# Fitting a minibinder to a helical face of VapD

A surface that mixes oily and charged side chains poses a chemical problem: a binder must shield the former from water without stranding the latter. One such surface lay on virulence-associated protein VapD, from unclassified Parabacteroides.

Target sequence: MHGIYLTFEKSKNASLLKKDICRLLSNNGFKPISDTFYICHDDGLLNIFRVIQSLKENVSFKDYIRDIHAFKMEDFSSFTDIIKE

Starting 92-residue minibinder: SGEEVDAEVISVTRDGDTLTVTVRVTLADGTEREVTVTIPADDDFALAYSDDGEYVVFVRIERDENGNVRVRAQAYADPTLASVEAFFRSLQ

Modelled complex:
Amino acid sequence: MHGIYLTFEKSKNASLLKKDICRLLSNNGFKPISDTFYICHDDGLLNIFRVIQSLKENVSFKDYIRDIHAFKMEDFSSFTDIIKE
Amino acid sequence: SGEEVDAEVISVTRDGDTLTVTVRVTLADGTEREVTVTIPADDDFALAYSDDGEYVVFVRIERDENGNVRVRAQAYADPTLASVEAFFRSLQ
């Protein structure tokens, strides 16, 4: 299981850029947890390769993204819905 | 694990709308494997596992301003995030 974490530059087009980045990551097997955090439940190593290549090819995305980090994890749980009930 | 192993592009053939790239992977003990990667002719990259699943091959097609095609291949045994990072750093 792999995760991707991103940070973003300031942009007047942030809402559109984030939506397009989410589409790109979702098309490559990553489920959005938030605007900045995505997970792939299966082995996402090859999917990370595809994401990085696609981001490099789009000038708007690579200029908007400040940081991008990938990590391998054994488990993931989200408790947001639990604490908000 | 995640070690880069020697990879050599030994053929590139076109079959209609598809490029077929054959890559020779040479292990540390001198054992050779061949991996075939199929790429749509209008695409820039592909990945394939070896038939036994032990190796991954990354293939990228680069086109220059004269229309010449250069095919790069890199292979990794038990690939990791470090393998992906190393691949992209080798292109810079």
């Amino acid at each position: 299981m792999h995760g991707i974490y991103l940070t973003f530059e300031k942009s007047k087009n942030a809402s559109l850029l984030k939506k397009d980045i989410c589409r790109l990551l979702s098309n490559n097997g990553f489920k959005p947890i938030s605007d900045t955090f995505y997970i792939c439940h299966d082995d996402g190593l090859l999917n990370i390769f595809r994401v990085i290549q696609s981001l490099k090819e789009n000038v708007s995305f690579k200029d908007y993204i400040r940081d991008i980090h990938a990590f391998k994890m054994e488990d993931f749980s989200s408790f947001t819905d639990i604490i908000k009930e | 694990s995640g070690e880069e192993v020697d990879a050599e592009v030994i053929s590139v053939t076109r079959d209609g709308d598809t490029l077929t790239v054959t890559v020779r992977v040479t292990l540390a003990d001198g054992t050779e494997r061949e991996v075939t990667v199929t790429i749509p002719a209008d695409d820039d990259f592909a990945l394939a596992y070896s038939d036994d699943g032990e190796y991954v091959v990354f293939v990228r097609i680069e086109r220059d301003e004269n229309g010449n095609v250069r095919v790069r291949a890199q292979a990794y045994a038990d690939p990791t995030l470090a393998s992906v990072e190393a691949f992209f750093r080798s292109l810079q």

The site centred on a target helix bearing L45, L46, I48, F49, R50, I52, Q53, K56 and E57, beside strand residues H2, A70, F71 and K72. At each step, a script altered the best design so far, the incumbent. All structures and binding effects here were computed, and only experiments could confirm them.

## The binder's helix and sheet

Step 1 introduced R60V + P79W + T80M + F88P. Binder F88 had covered target F49, I52, Q53 and K56, P79 had met target L45, T80 had grazed it, and R60 had no lasting contact. The predicted effect was strongly negative, and no reliable pose emerged. Proline lacks the amide hydrogen needed within a helix, making F88P a plausible but unproven cause.

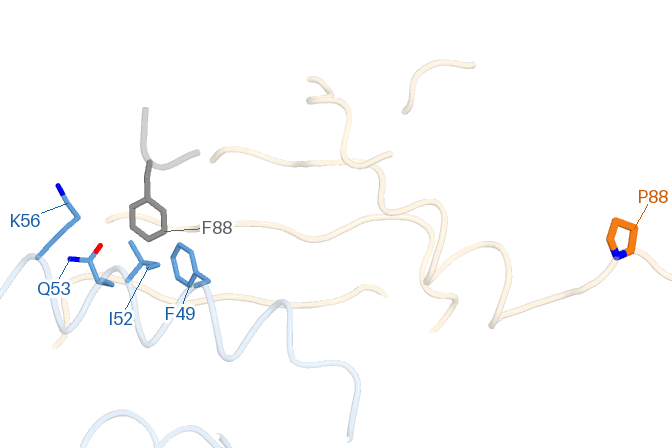
F88P laid onto the earlier pose near target F49, I52, Q53 and K56, with the old side chain gray, the new one orange and target residues blue. In every panel, a dashed line is a polar contact in that particular model; some don't hold up in repeat predictions, and the text doesn't count them.

Step 2 tried Y49W + F58R + F87L + F88L. Binder Y49 had rested on target L46, and all three phenylalanines on target F49. The score was essentially unchanged. Both leucines still reached target F49, R58 only brushed it, and W49 shifted to target L45. Aromatic rings at binder 87 and 88 thus seemed dispensable, but the starting design stayed.

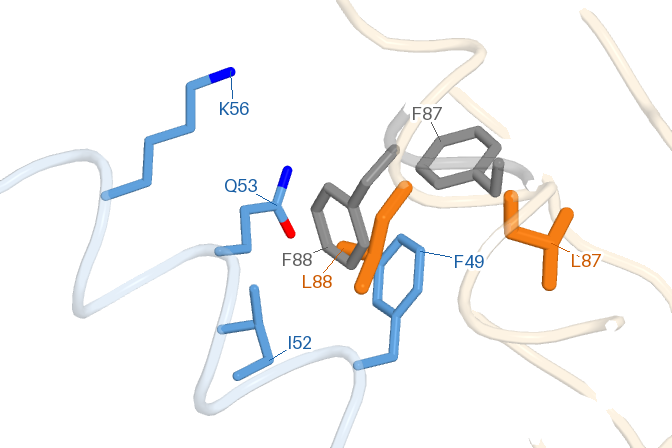
F88L + F87L near target F49, I52, Q53 and K56.

Step 3 combined F45G + Y49E + A73V + F88I. Binder F45 had touched target F49 and Q53, Y49 and F88 had their original partners, and A73 had none. The variant was superior by the score and became the incumbent. Binder I88 retained target F49 and I52, but G45 hardly reached the target, E49 and V73 made no stable contact, and binder F58 lost target F49. These diminished contacts did not explain the gain.

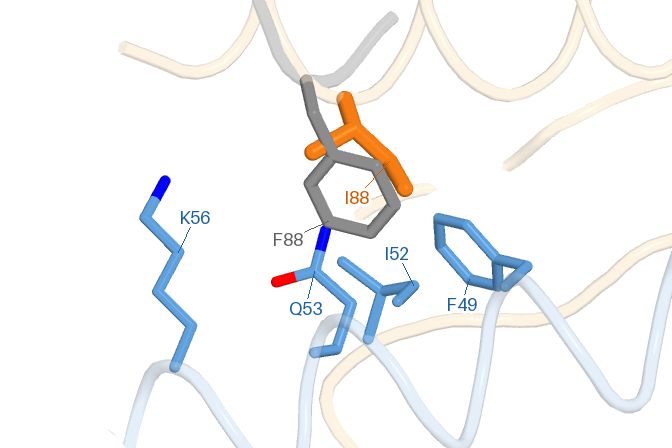
F88I near target F49, I52, Q53 and K56.

Step 4 made one substitution, V84A, at a helix position lying against target L45 and F49. The predicted effect was negative, so valine stayed. Alanine merely skimmed target L45 and no longer reached F49. Removing two methyl groups probably left a gap between nonpolar surfaces.

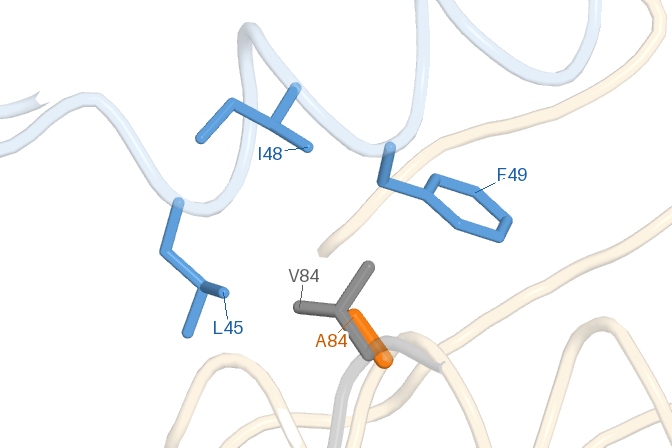
V84A near target L45, I48 and F49.

## The helix entrance and nearby loops

Step 5 brought S11G + D44R + L81D + S83Q. Of these binder residues, only L81 had engaged the target, nestling among H2, L45, I48, A70, F71 and K72. The variant was far inferior by the score, without a dependable pose, and was discarded. A carboxylate in this largely nonpolar pocket would have to shed water with little compensation, a likely contributor.

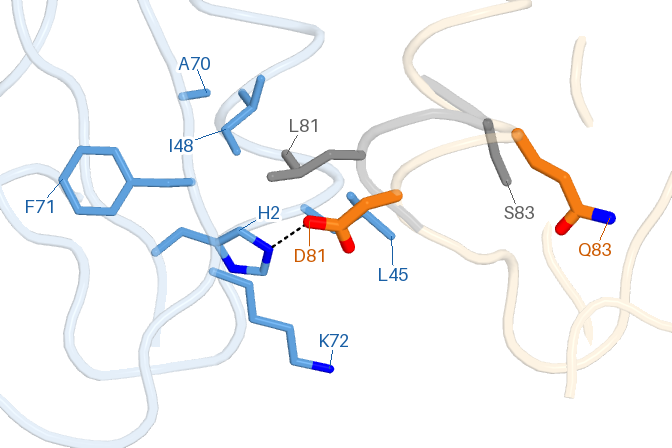
L81D + S83Q near target H2, L45, I48, A70, F71 and K72.

Step 6 tested A46P + L47K + T80Q + L91A. Binder L47 had leaned on target L46, while A46, T80 and L91 had lightly touched target F49, L45 and Q53, respectively. The predicted effect was sharply negative, and the incumbent stood. The complex could not be modelled with confidence. Proline may have disrupted the strand's hydrogen bonding, or lysine may have placed a charge against a hydrophobic patch.

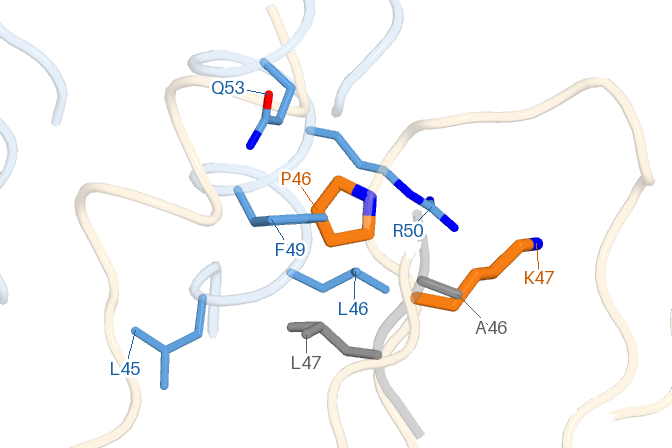
L47K + A46P laid onto the earlier pose near target L45, L46, F49, R50 and Q53.

In step 7 came D44S + R60L + T80E + F87N. Binder F87 had lain against target F49 and T80 at the edge of target L45, while D44 and R60 had no regular partners. By the score this variant was much inferior, and it was dropped with its pose uncertain. Unlike the leucine tolerated earlier at binder 87, asparagine is polar and would cover a phenyl ring poorly, although the other substitutions could also have mattered.

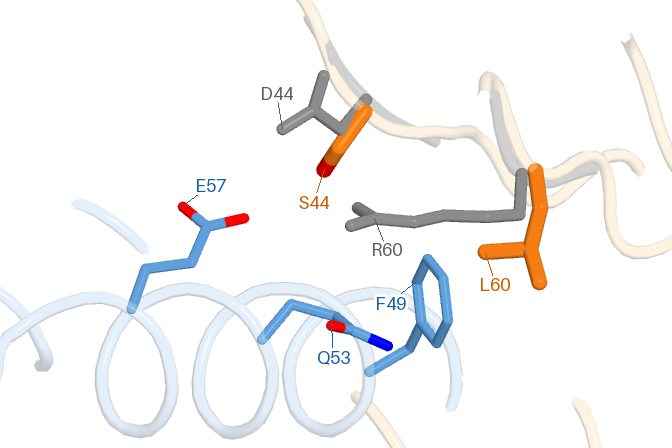
R60L + D44S laid onto the earlier pose near target F49, Q53 and E57.

Step 8 applied D44K + L47V + P79A + L81A. Binder L47 had contacted target L46, P79 target L45, and L81 its pocket; D44 had stood clear. A large negative effect was predicted, with no trustworthy pose, so none was kept. Three nonpolar side chains had shrunk together, probably removing too much of the fitted surface.

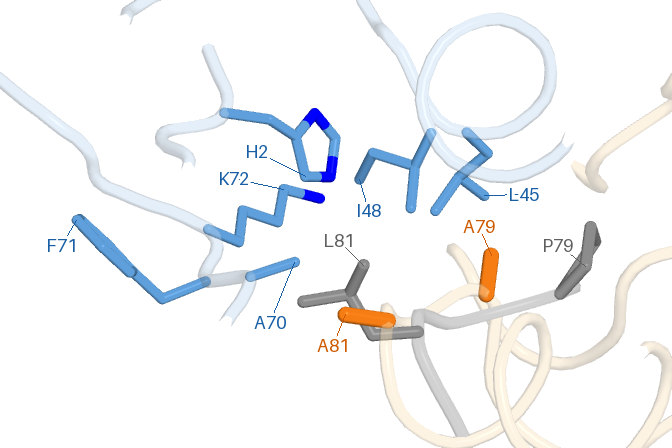
L81A + P79A near target H2, L45, I48, A70, F71 and K72.

## Strand 4 and the helix contacts

Step 9 changed only L47M, where the binder's leucine had touched target L46. The predicted effect was positive, and the variant took over as incumbent. Methionine spanned target L45, L46 and F49, while binder E49 now met target G44 and hydrogen-bonded to the backbone of target L45. The longer, flexible side chain apparently fitted the patch better in this background.

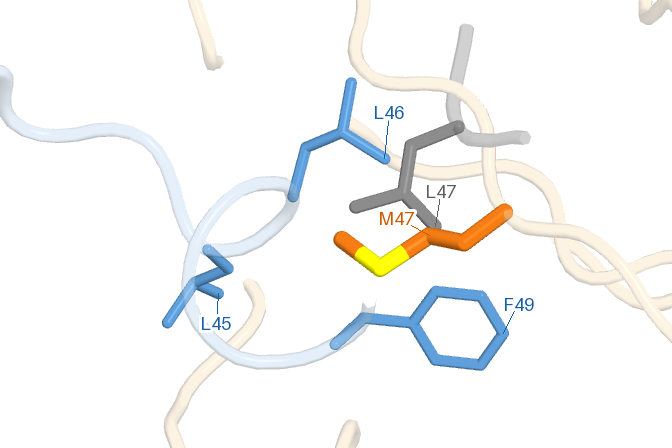
L47M near target L45, L46 and F49.

Step 10 paired P79M + L81K. Both original binder residues had adjoined target L45, with L81 also reaching H2, I48, A70 and F71. The pair proved far inferior by the score and was rejected. No convincing pose was found. As with aspartate, burying a charge at binder 81 was a likely cost, though losing proline's rigidity could have contributed.

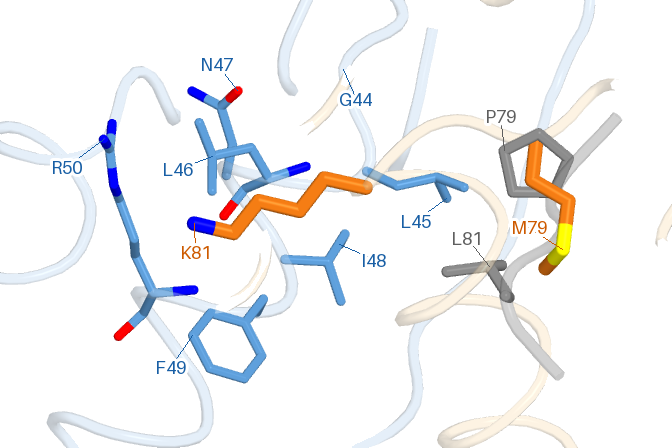
L81K + P79M laid onto the earlier pose near target L45, L46, I48 and F49.

Step 11 shortened two binder side chains with L81V + I88V. L81 had filled its pocket, and I88 had touched target F49 and I52. The predicted effect was negative, leaving the incumbent in place. Binder V88 kept both partners, but V81 held only target A70 and F71, and binder M47 lost target F49. A new salt bridge from binder D43 to target R50 evidently did not compensate. The underfilled pocket was the likeliest explanation.

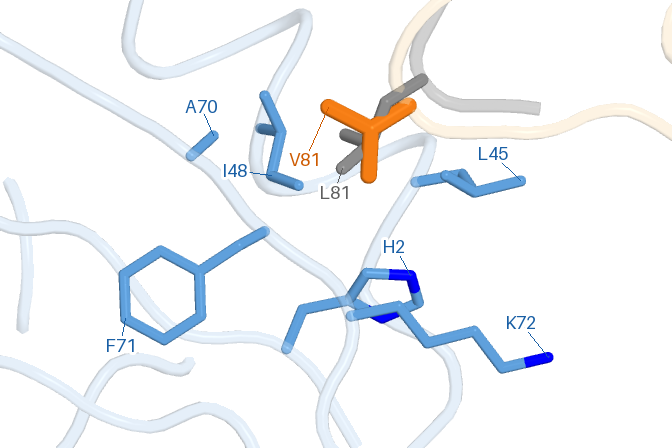
L81V near target H2, L45, I48, A70, F71 and K72.

Step 12 made M47L + V57F. Binder M47 had spanned target L45, L46 and F49, whereas V57 had no persistent contact. This design was superior by the score and was carried forward. The restored leucine touched target L46 and F49, binder V56 gained target L46, and binder L91 gained target F49, although binder E49 lost its hydrogen bond. F57 itself made no steady contact. Since methionine alone had beaten leucine, F57 may have helped indirectly by adjusting the sheet.

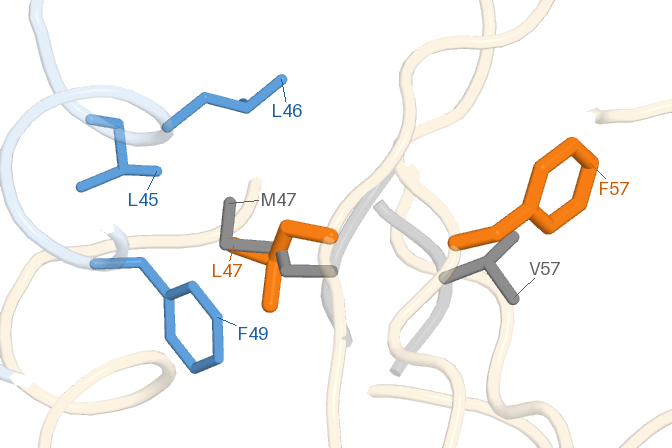
M47L + V57F near target L45, L46 and F49.

## The rim and the pocket

Step 13 introduced A46W + D78H + S83N + I88M. Binder A46 had grazed target F49, I88 had covered target F49 and I52, and the other two had no steady partners. The predicted effect was positive, giving a new incumbent. Binder W46 lay against target R50, M88 extended to target Q53, and the backbone of binder G45 hydrogen-bonded to that same glutamine. H78 and N83 stayed unengaged. An indole can pair favorably with arginine, and methionine adds reach, but neither substitution was tested alone.

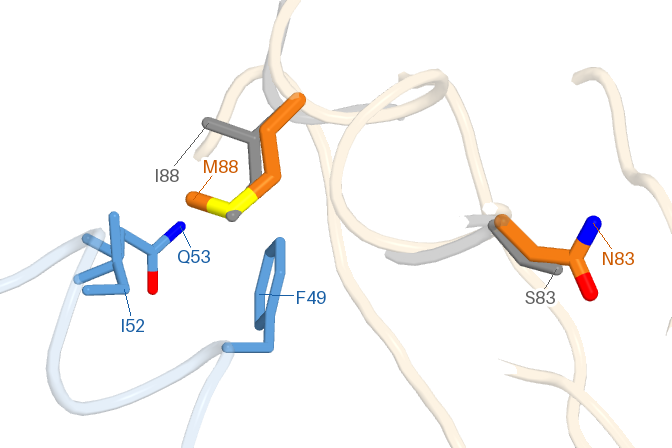
I88M + S83N near target F49, I52 and Q53.

Step 14 examined E49V, where the binder's glutamate had only brushed target L46. The variant was inferior by the score, so glutamate remained. Valine did settle against target L46, but binder V56 lost its contact there. One nonpolar contact seemingly displaced another, at the cost of a well-solvated side chain.

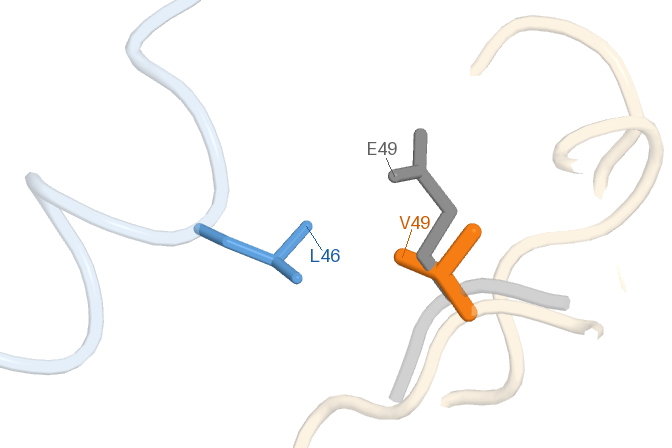
E49V near target L46.

Step 15 combined D43V + E49I + L81A + M88L. Binder D43 had sat near the like-charged target E57, E49 beside target L46, L81 in its pocket, and M88 on target F49, I52 and Q53. The predicted effect was heavily negative, with no credible pose, and the incumbent was retained. Any relief of charge repulsion was probably outweighed by emptying the pocket, perhaps compounded by losing glutamate at binder 49.

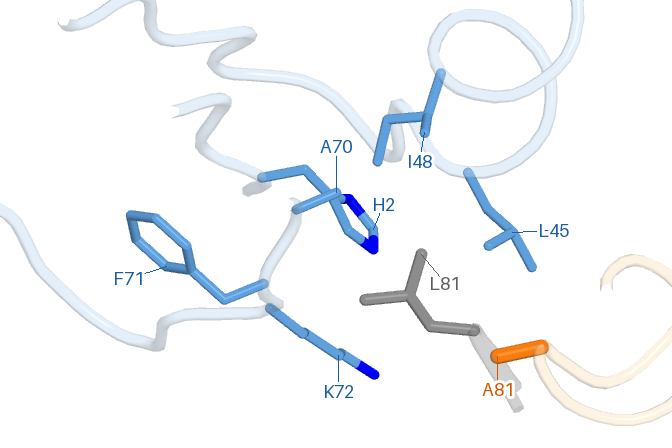
L81A near target H2, L45, I48, A70, F71 and K72.

Step 16 used D43V + R60Y + L81A + M88L, altering three of the same binder positions plus R60, which lacked a lasting partner. It scored as greatly inferior, again without a reliable pose, and was set aside. Keeping binder E49 therefore did not rescue the shared substitutions. L81A remained the leading suspect, since leucine at binder 88 had been tolerated before.

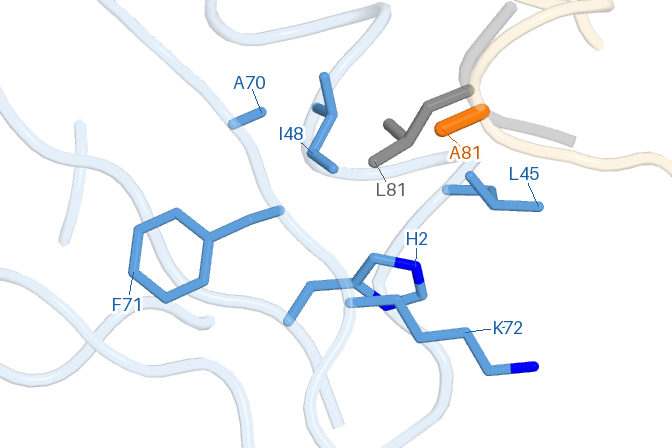
L81A, from the combination with R60Y, near target H2, L45, I48, A70, F71 and K72.

## What this site asks of a binder

The best design came from step 13. It carried F45G + A46W + Y49E + V57F + A73V + D78H + S83N + F88M, was far superior to the start by the score, and had a confidently predicted interface.

Final sequence: SGEEVDAEVISVTRDGDTLTVTVRVTLADGTEREVTVTIPADDDGWLAESDDGEYVFFVRIERDENGNVRVRVQAYAHPTLANVEAFMRSLQ

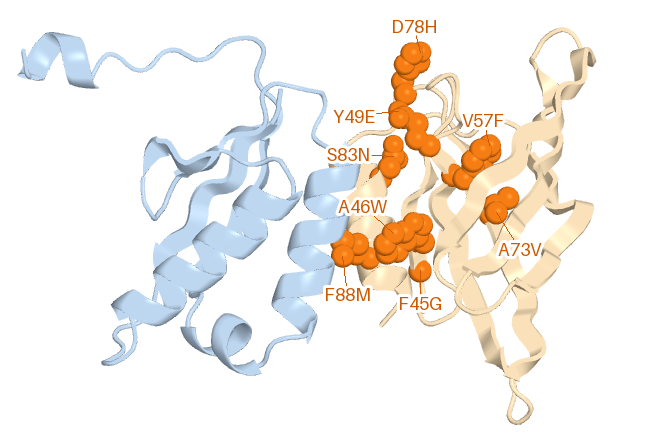
The final complex, with the target pale blue, the binder pale orange and side chains differing from the start as orange spheres.

The predictions favored continuous nonpolar cover over target L45, L46 and F49. Binder L81 occupied the pocket formed by target H2, L45, I48, A70 and F71, and every variant replacing it fared worse, though always alongside other substitutions. Valine was preferred to alanine at binder 84. Leucine or methionine suited binder 47, while hydrophobic side chains at 87 and 88 covered target F49 without needing to be aromatic. Binder P79 and V56 completed the cover over target L45 and L46.

At the rim, the favored design placed binder W46 against target R50, kept glutamate at binder 49, and made backbone hydrogen bonds from binder G45 and L47 to target Q53 and R50, respectively. The predictions argued against shrinking the side chains at binder 81 and 84 and, less directly, against charged or polar groups at 47, 81 and 87 or proline within the contacting strand and helix.